Side-chain swaps in a minibinder against MntR

The starting design is an 85-residue minibinder, modelled with its second helix lying across helices and a connecting loop of the bacterial transcriptional regulator MntR.

Target sequence: MEITPTVEDYLKTIFYLQKDGEAVSTSSLAQNLQIKDASVSAMIKKLASNNYINYCSHRGVNLTTSGRNIALNITRKHRLIEIYLNEKLNVSSDKVHTEAEKLEHYVSEDIMKNIEKILGEREFGIHGEKIPALNTN

Starting binder sequence: SLDDMTPEEVLESVEEGVEDYEEKLDELDAEGGTAAERAAVIFHLKVNLDFLDQYFENTEVTEEQEARRLEIRAQILALIERAAQ

This is the structural model for those sequences.
Amino acid sequence: MEITPTVEDYLKTIFYLQKDGEAVSTSSLAQNLQIKDASVSAMIKKLASNNYINYCSHRGVNLTTSGRNIALNITRKHRLIEIYLNEKLNVSSDKVHTEAEKLEHYVSEDIMKNIEKILGEREFGIHGEKIPALNTN
Amino acid sequence: SLDDMTPEEVLESVEEGVEDYEEKLDELDAEGGTAAERAAVIFHLKVNLDFLDQYFENTEVTEEQEARRLEIRAQILALIERAAQ
């Protein structure tokens, strides 16, 4: 399946909603994504069939290793883009989240490498969140 | 890191990026790209501009390399202006 911005948003949102590995309910996911439960159910079936989530009809969903890796990568992009916008483009700290959300799905890995070279090593984002490490093999 | 690259490598990398983003803008203009896709192109161009400027700030270059740098820089600025339309 193609990894679209919508797929990335689902996986990132599931990642944010998990607590100690607990399953994320479909209604909580629908509420956080601001879409209908039926749309969530359809996408969850597609994500499960592609091995990005484990679907449990009574308990909700959990990320597989593959799904988690996608969620961590987009989270890393988001947080590095926020720093770049704030420090290099003078976007205020209260606006960087919204601007990074618009960009994160469309920024290539090559440009992310250049951002990392410009910024140098960073452990924490603008709001103190830990920046996930890059996935290797 | 920037320290691991030669002036030629940086110029070549940015030149390739400019070609890629010009091609992308041609596609978006022809097909009616979204505001988000256009914003992403502008963002990519600004990162390349900053990359170019940061590397060459304290780097010794030949006259030929400086001419290439200024030409690439002008191309990036023109593409940013075009993408914003």

Along that helix, the binder's Ala36, Ala40 and His44 meet the target loop from Tyr106 to Ser108, Phe43 and Val47 face a largely hydrophobic surface, and Asp50, Phe51 and Gln54 lie toward the target's Asn114 and Ile118. Every structure and outcome here is computed, not measured, with each swap judged by how a prediction rates the interface.

The first mutant changes the binder's glutamate 37 to aspartate, at a second-helix position with no steady hold on the target. It comes out behind the starting design in the prediction. No reliable binding arrangement emerges, and the original contacts do not explain why.

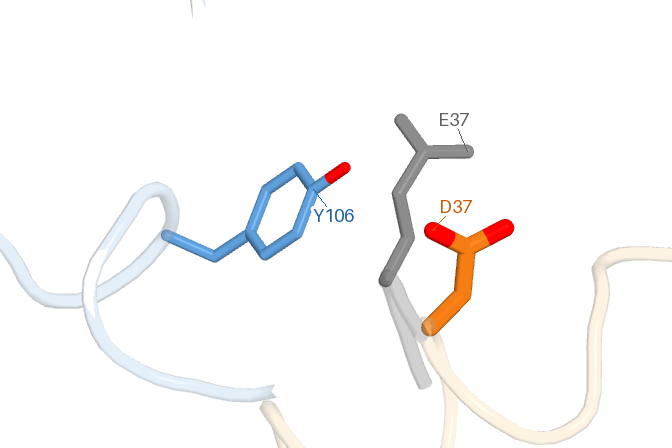
Glutamate 37 to aspartate near the target's Tyr106, with the old side chain gray, the new one orange and the target blue. Only one of the repeated predictions is pictured each time, with dashes for its possible hydrogen bonds; the text counts only contacts that most of the models share.

Alanine 40 to tryptophan replaces a methyl group that rests against the target's Tyr106. This mutant is far inferior by the score. Its placement on MntR becomes uncertain, probably because the helix passes too close to the target loop to admit a double ring.

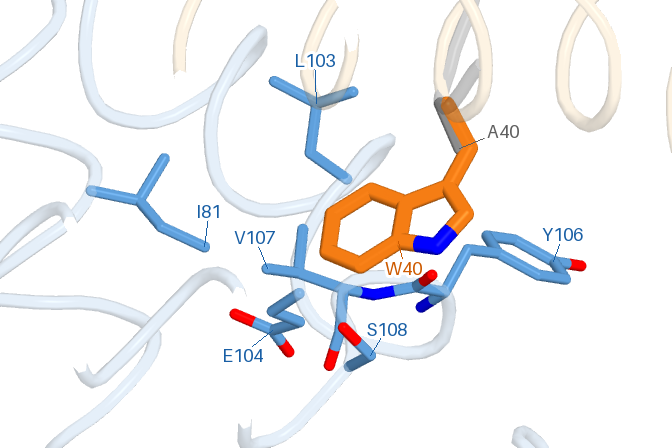
Alanine 40 to tryptophan, laid onto the earlier design's pose, with target residues including Leu103, Tyr106 and Val107.

Farther along the helix, glutamine 54 to aspartate alters a side chain touching the target's Ile118. The swap is predicted to be damaging, and leaves the complex poorly defined. A shorter, charged residue may be a poor partner for isoleucine.

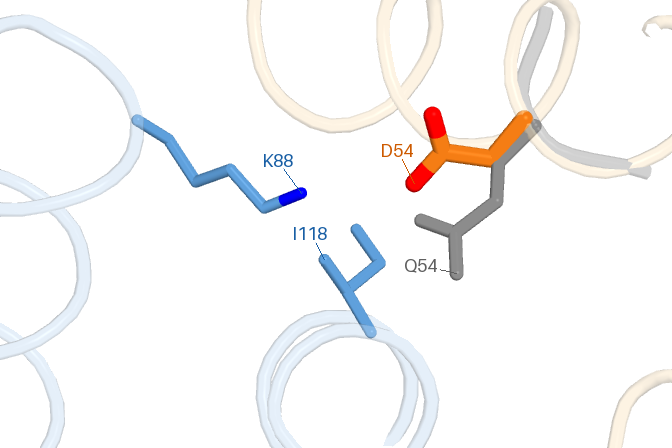
Glutamine 54 to aspartate beside the target's Lys88 and Ile118.

Valine 47 to tryptophan enlarges a residue nestled among the target's Tyr84, Ile111 and Ile115. The mutant falls far behind in the prediction. It has no dependable pose, which suggests that the space fitting valine cannot take so much bulk.

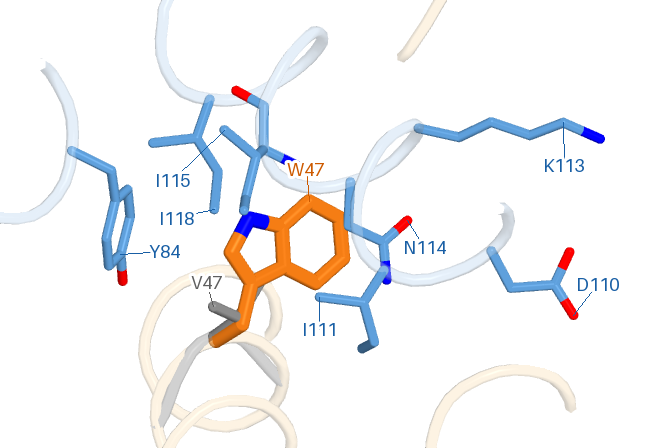
Valine 47 to tryptophan, overlaid on the earlier pose, with target residues including Tyr84, Ile111 and Ile115.

On the binder's first helix, tyrosine 21 to leucine removes a ring that leans on the target's Ile111. The result is about level by the score, so the starting design remains the running best. Leu21 makes no lasting target contact, while the binder's Phe51 picks up the target's Lys117. The tyrosine contact appears dispensable.

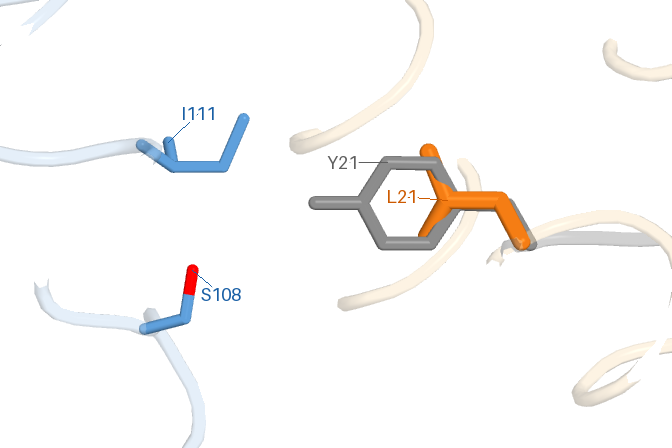
Tyrosine 21 to leucine near the target's Ser108 and Ile111.

Back on the second helix, alanine 39 to lysine lengthens a residue that only grazes the target's Leu103. The prediction puts this mutant behind and cannot place it with confidence. A long, charged chain may be hard to accommodate beside that hydrophobic surface.

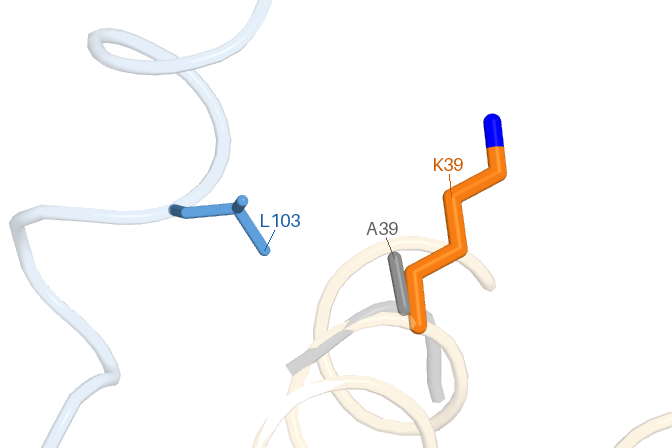
Alanine 39 to lysine beside the target's Leu103.

Aspartate 50 to glutamate extends an acid that hydrogen-bonds to the target's Tyr84 and touches Ile118. The swap is predicted to be tolerated, with no real gain, and is not kept. Glu50 still touches Ile118 but exchanges the hydrogen bond for a salt bridge to the target's Lys88, plausibly an even trade.

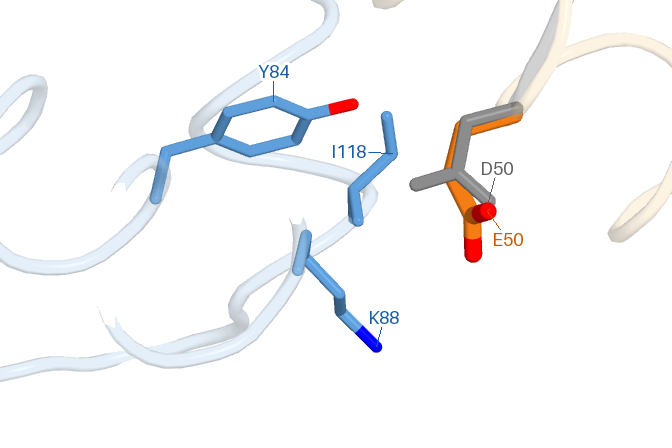
Aspartate 50 to glutamate among the target's Tyr84, Lys88 and Ile118.

Phenylalanine 51 to tryptophan widens a ring lying against the target's Asn114. By the score, the mutant is inferior to the running best. Its docking is unresolved, so crowding by the larger ring is only a possible cause.

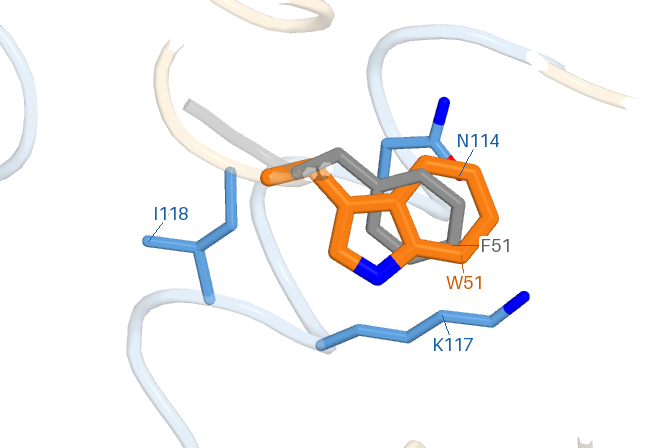
Phenylalanine 51 to tryptophan facing the target's Asn114, Lys117 and Ile118.

Phenylalanine 51 to glutamate puts an acid at that same contact with Asn114. This also comes out behind in the prediction, without a settled pose. Taken together, the two swaps suggest that the site prefers a nonpolar ring of moderate size.

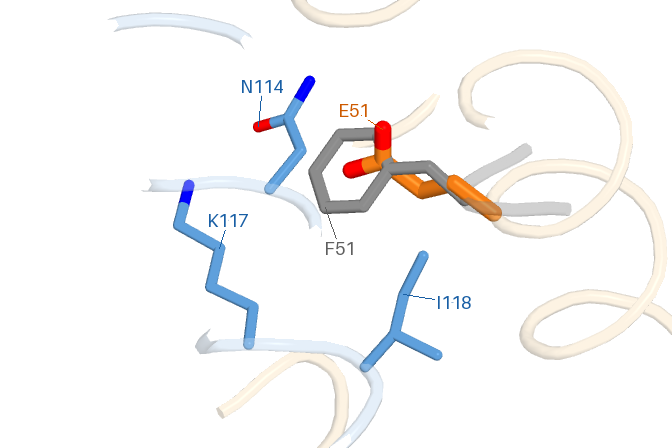
Phenylalanine 51 to glutamate facing the target's Asn114, Lys117 and Ile118.

Aspartate 50 to serine leaves a small hydroxyl where the acid meets the target's Tyr84 and Ile118. The predicted effect is damaging, and the binder's position becomes unclear. Serine can form hydrogen bonds, but it may lack the reach or charge that aspartate and glutamate supply.

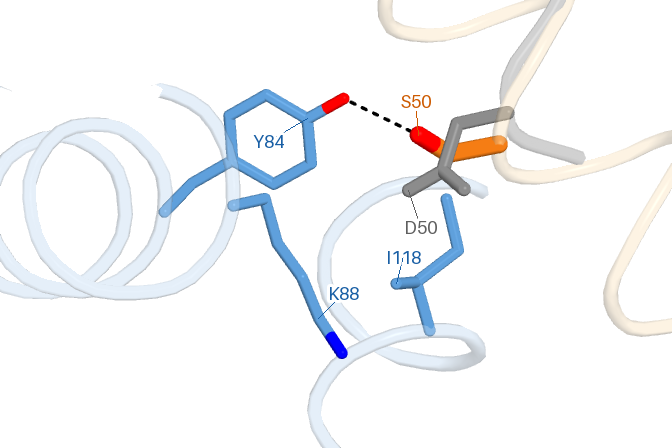
Aspartate 50 to serine with the target's Tyr84, Lys88 and Ile118.

Glutamate 37 to arginine reverses the charge of a residue with no stable target partner. The mutant ties with the running best in the prediction and is not carried forward. Arg37 reaches the target's Tyr106, to no evident benefit. Since arginine is tolerated and aspartate is not, length or helix-forming tendency may matter more here than charge.

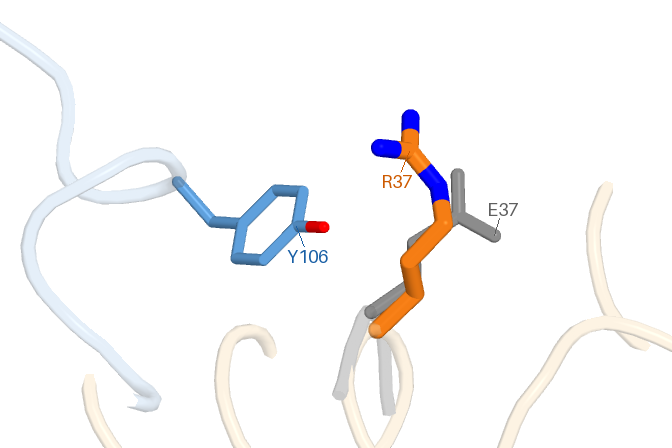
Glutamate 37 to arginine near the target's Tyr106.

Phenylalanine 43 to arginine replaces a ring surrounded by the target's Ile81, Tyr84, Leu85, Leu89, Leu103, Val107 and Ile115. The swap is predicted to be severely damaging. No convincing complex forms, most likely because a charge is costly to bury in this hydrophobic pocket and the ring's packing is lost.

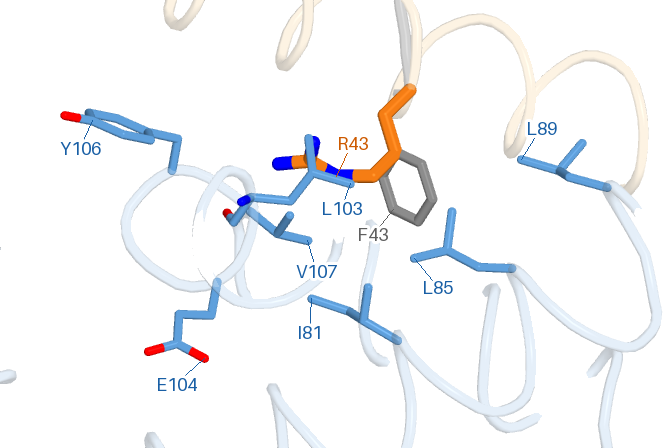
Phenylalanine 43 to arginine, set onto the earlier pose, with target residues including Ile81, Leu85, Leu89 and Leu103.

Aspartate 50 to tyrosine brings an aromatic ring to the contact with the target's Tyr84 and Ile118. The mutant proves inferior by the score, and its binding geometry is uncertain. A hydroxyl on a bulky ring seems to be no substitute for the acid.

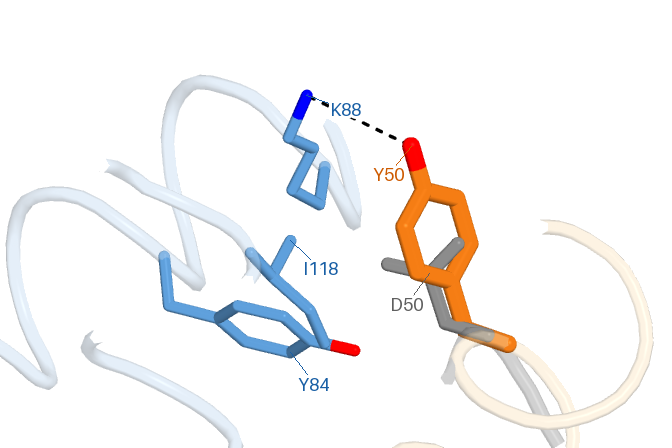
Aspartate 50 to tyrosine with the target's Tyr84, Lys88 and Ile118.

Near the start of the second helix, alanine 36 to leucine enlarges a residue touching the target's Tyr106. It comes out ahead in the prediction and becomes the running best. Leu36 keeps Tyr106 and also reaches the target's Lys102. Elsewhere, the binder's Lys46 gains a backbone hydrogen bond with the target's Tyr84, and Phe51 meets the target's Lys117. Leucine probably helps by covering more of the tyrosine ring and the lysine's hydrocarbon stem.

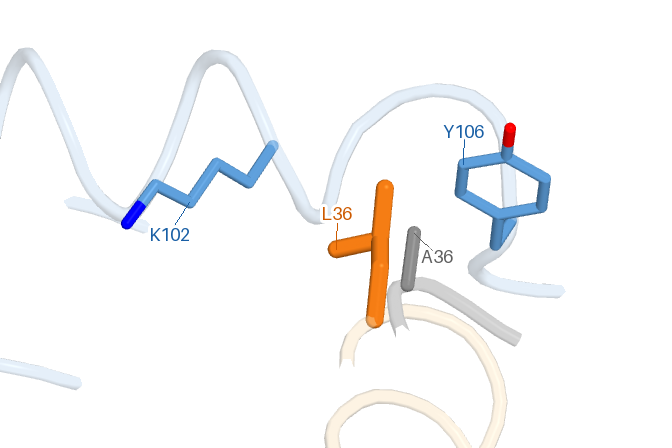
Alanine 36 to leucine beside the target's Lys102 and Tyr106.

With Leu36 in place, aspartate 50 to phenylalanine makes the binder's contact with the target's Tyr84 and Ile118 nonpolar at this position. The mutant lands far behind the running best in the prediction, with no trustworthy pose. Phenylalanine offers neither a charge nor a hydrogen-bonding group, and the result fits a preference for an acid here.

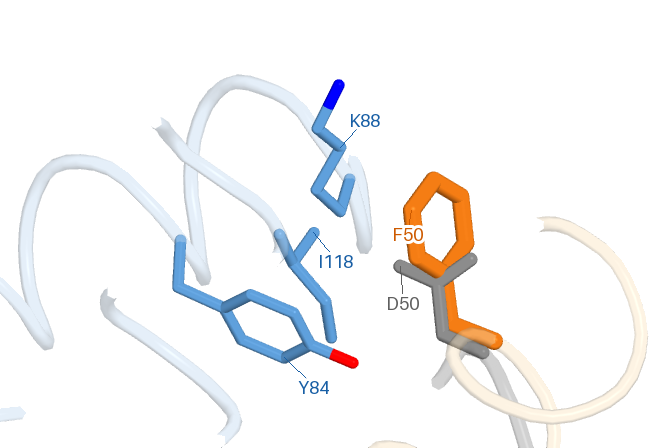
Aspartate 50 to phenylalanine with the target's Tyr84, Lys88 and Ile118.

Histidine 44 to glutamine changes a residue that, in the running best, hydrogen-bonds to the target backbone at Tyr106 and Ser108 and sits against Val107 and Ile111. This mutant is far superior by the score, and Gln44 is carried forward with Leu36. Glutamine keeps the same partners. The binder's Ala40 regains contact with the target's Tyr106, while Lys46 loses its backbone bond with the target's Tyr84 and its contact with Leu89. These shifts do not readily explain so large a gain, though a flexible amide may meet the loop's backbone at better angles than a rigid ring.

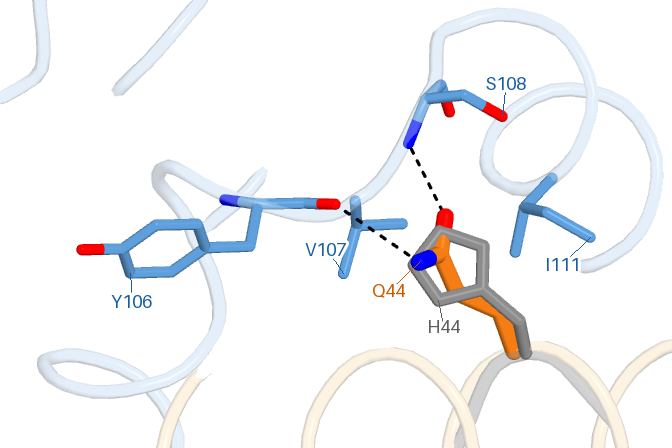
Histidine 44 to glutamine with the target's Tyr106, Val107, Ser108 and Ile111.

Glutamine 44 to aspartate puts a shorter, charged group in place of the amide bonded to that target loop. The swap is predicted to be damaging, so glutamine stays. Asp44 retains only the contact with Ile111, while the binder's Val47 now touches the target's Asn114. Aspartate is probably too short to bridge the loop and, unlike histidine or glutamine, has no side-chain hydrogen to donate to a backbone carbonyl.

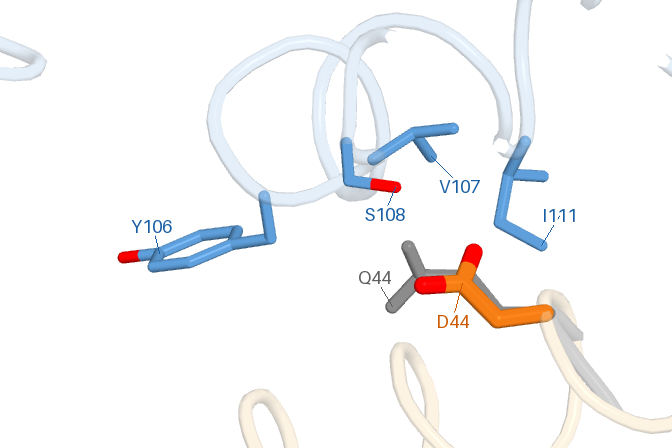
Glutamine 44 to aspartate with the target's Tyr106, Val107, Ser108 and Ile111.

Glutamate 15 to aspartate shortens a first-helix residue with no persistent target contact. The prediction is essentially unchanged, and the swap is not kept. Asp15 also stays clear of MntR, which likely explains the neutral result.

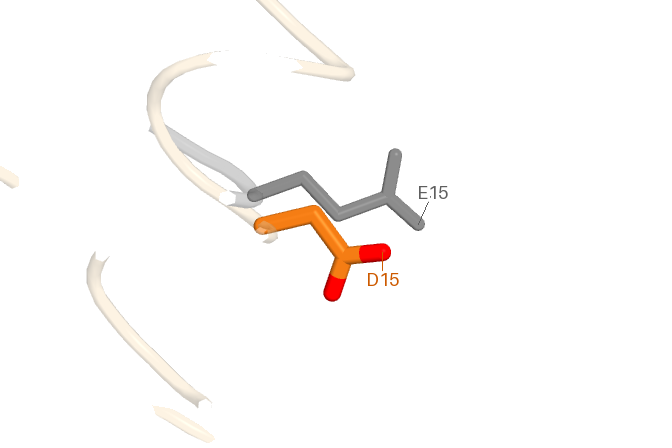
Glutamate 15 to aspartate, with no target residue close enough to be drawn.

The best design overall combines alanine 36 to leucine with histidine 44 to glutamine. It comes out far ahead of the start in the prediction, and its interface is modelled with confidence.

Final binder sequence: SLDDMTPEEVLESVEEGVEDYEEKLDELDAEGGTALERAAVIFQLKVNLDFLDQYFENTEVTEEQEARRLEIRAQILALIERAAQ

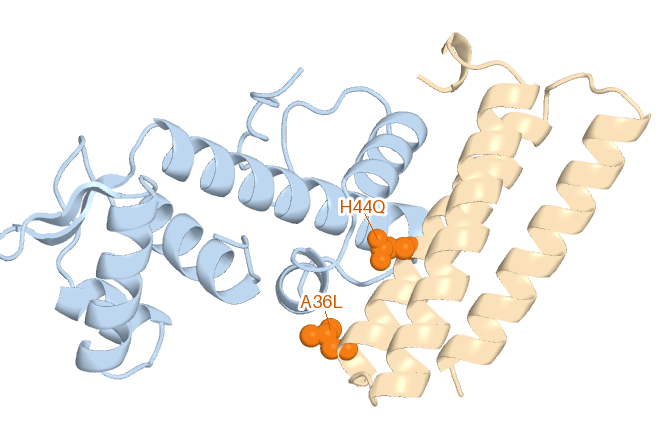
The whole final complex, with the target pale blue, the binder pale orange and the changed side chains, Leu36 and Gln44, as orange spheres.

Against MntR, the predictions favor a helix with a closely fitted hydrophobic center: phenylalanine at binder position 43 for the pocket around the target's Ile81, Leu85 and Leu103, and a compact residue such as valine at 47. Along the target loop they favor leucine at 36 to cover Lys102 and Tyr106, a small residue at 40, and especially glutamine at 44 to hydrogen-bond with the backbone. Toward the other end, they prefer an acid at 50, paired with the target's Tyr84 or Lys88, along with phenylalanine at 51 and glutamine at 54.

The swaps to avoid in the binder, by the same predictions, are tryptophan at 40, 47 or 51, arginine at 43, lysine at 39, glutamate at 51, aspartate at 37, 44 or 54, and serine or an aromatic ring at 50.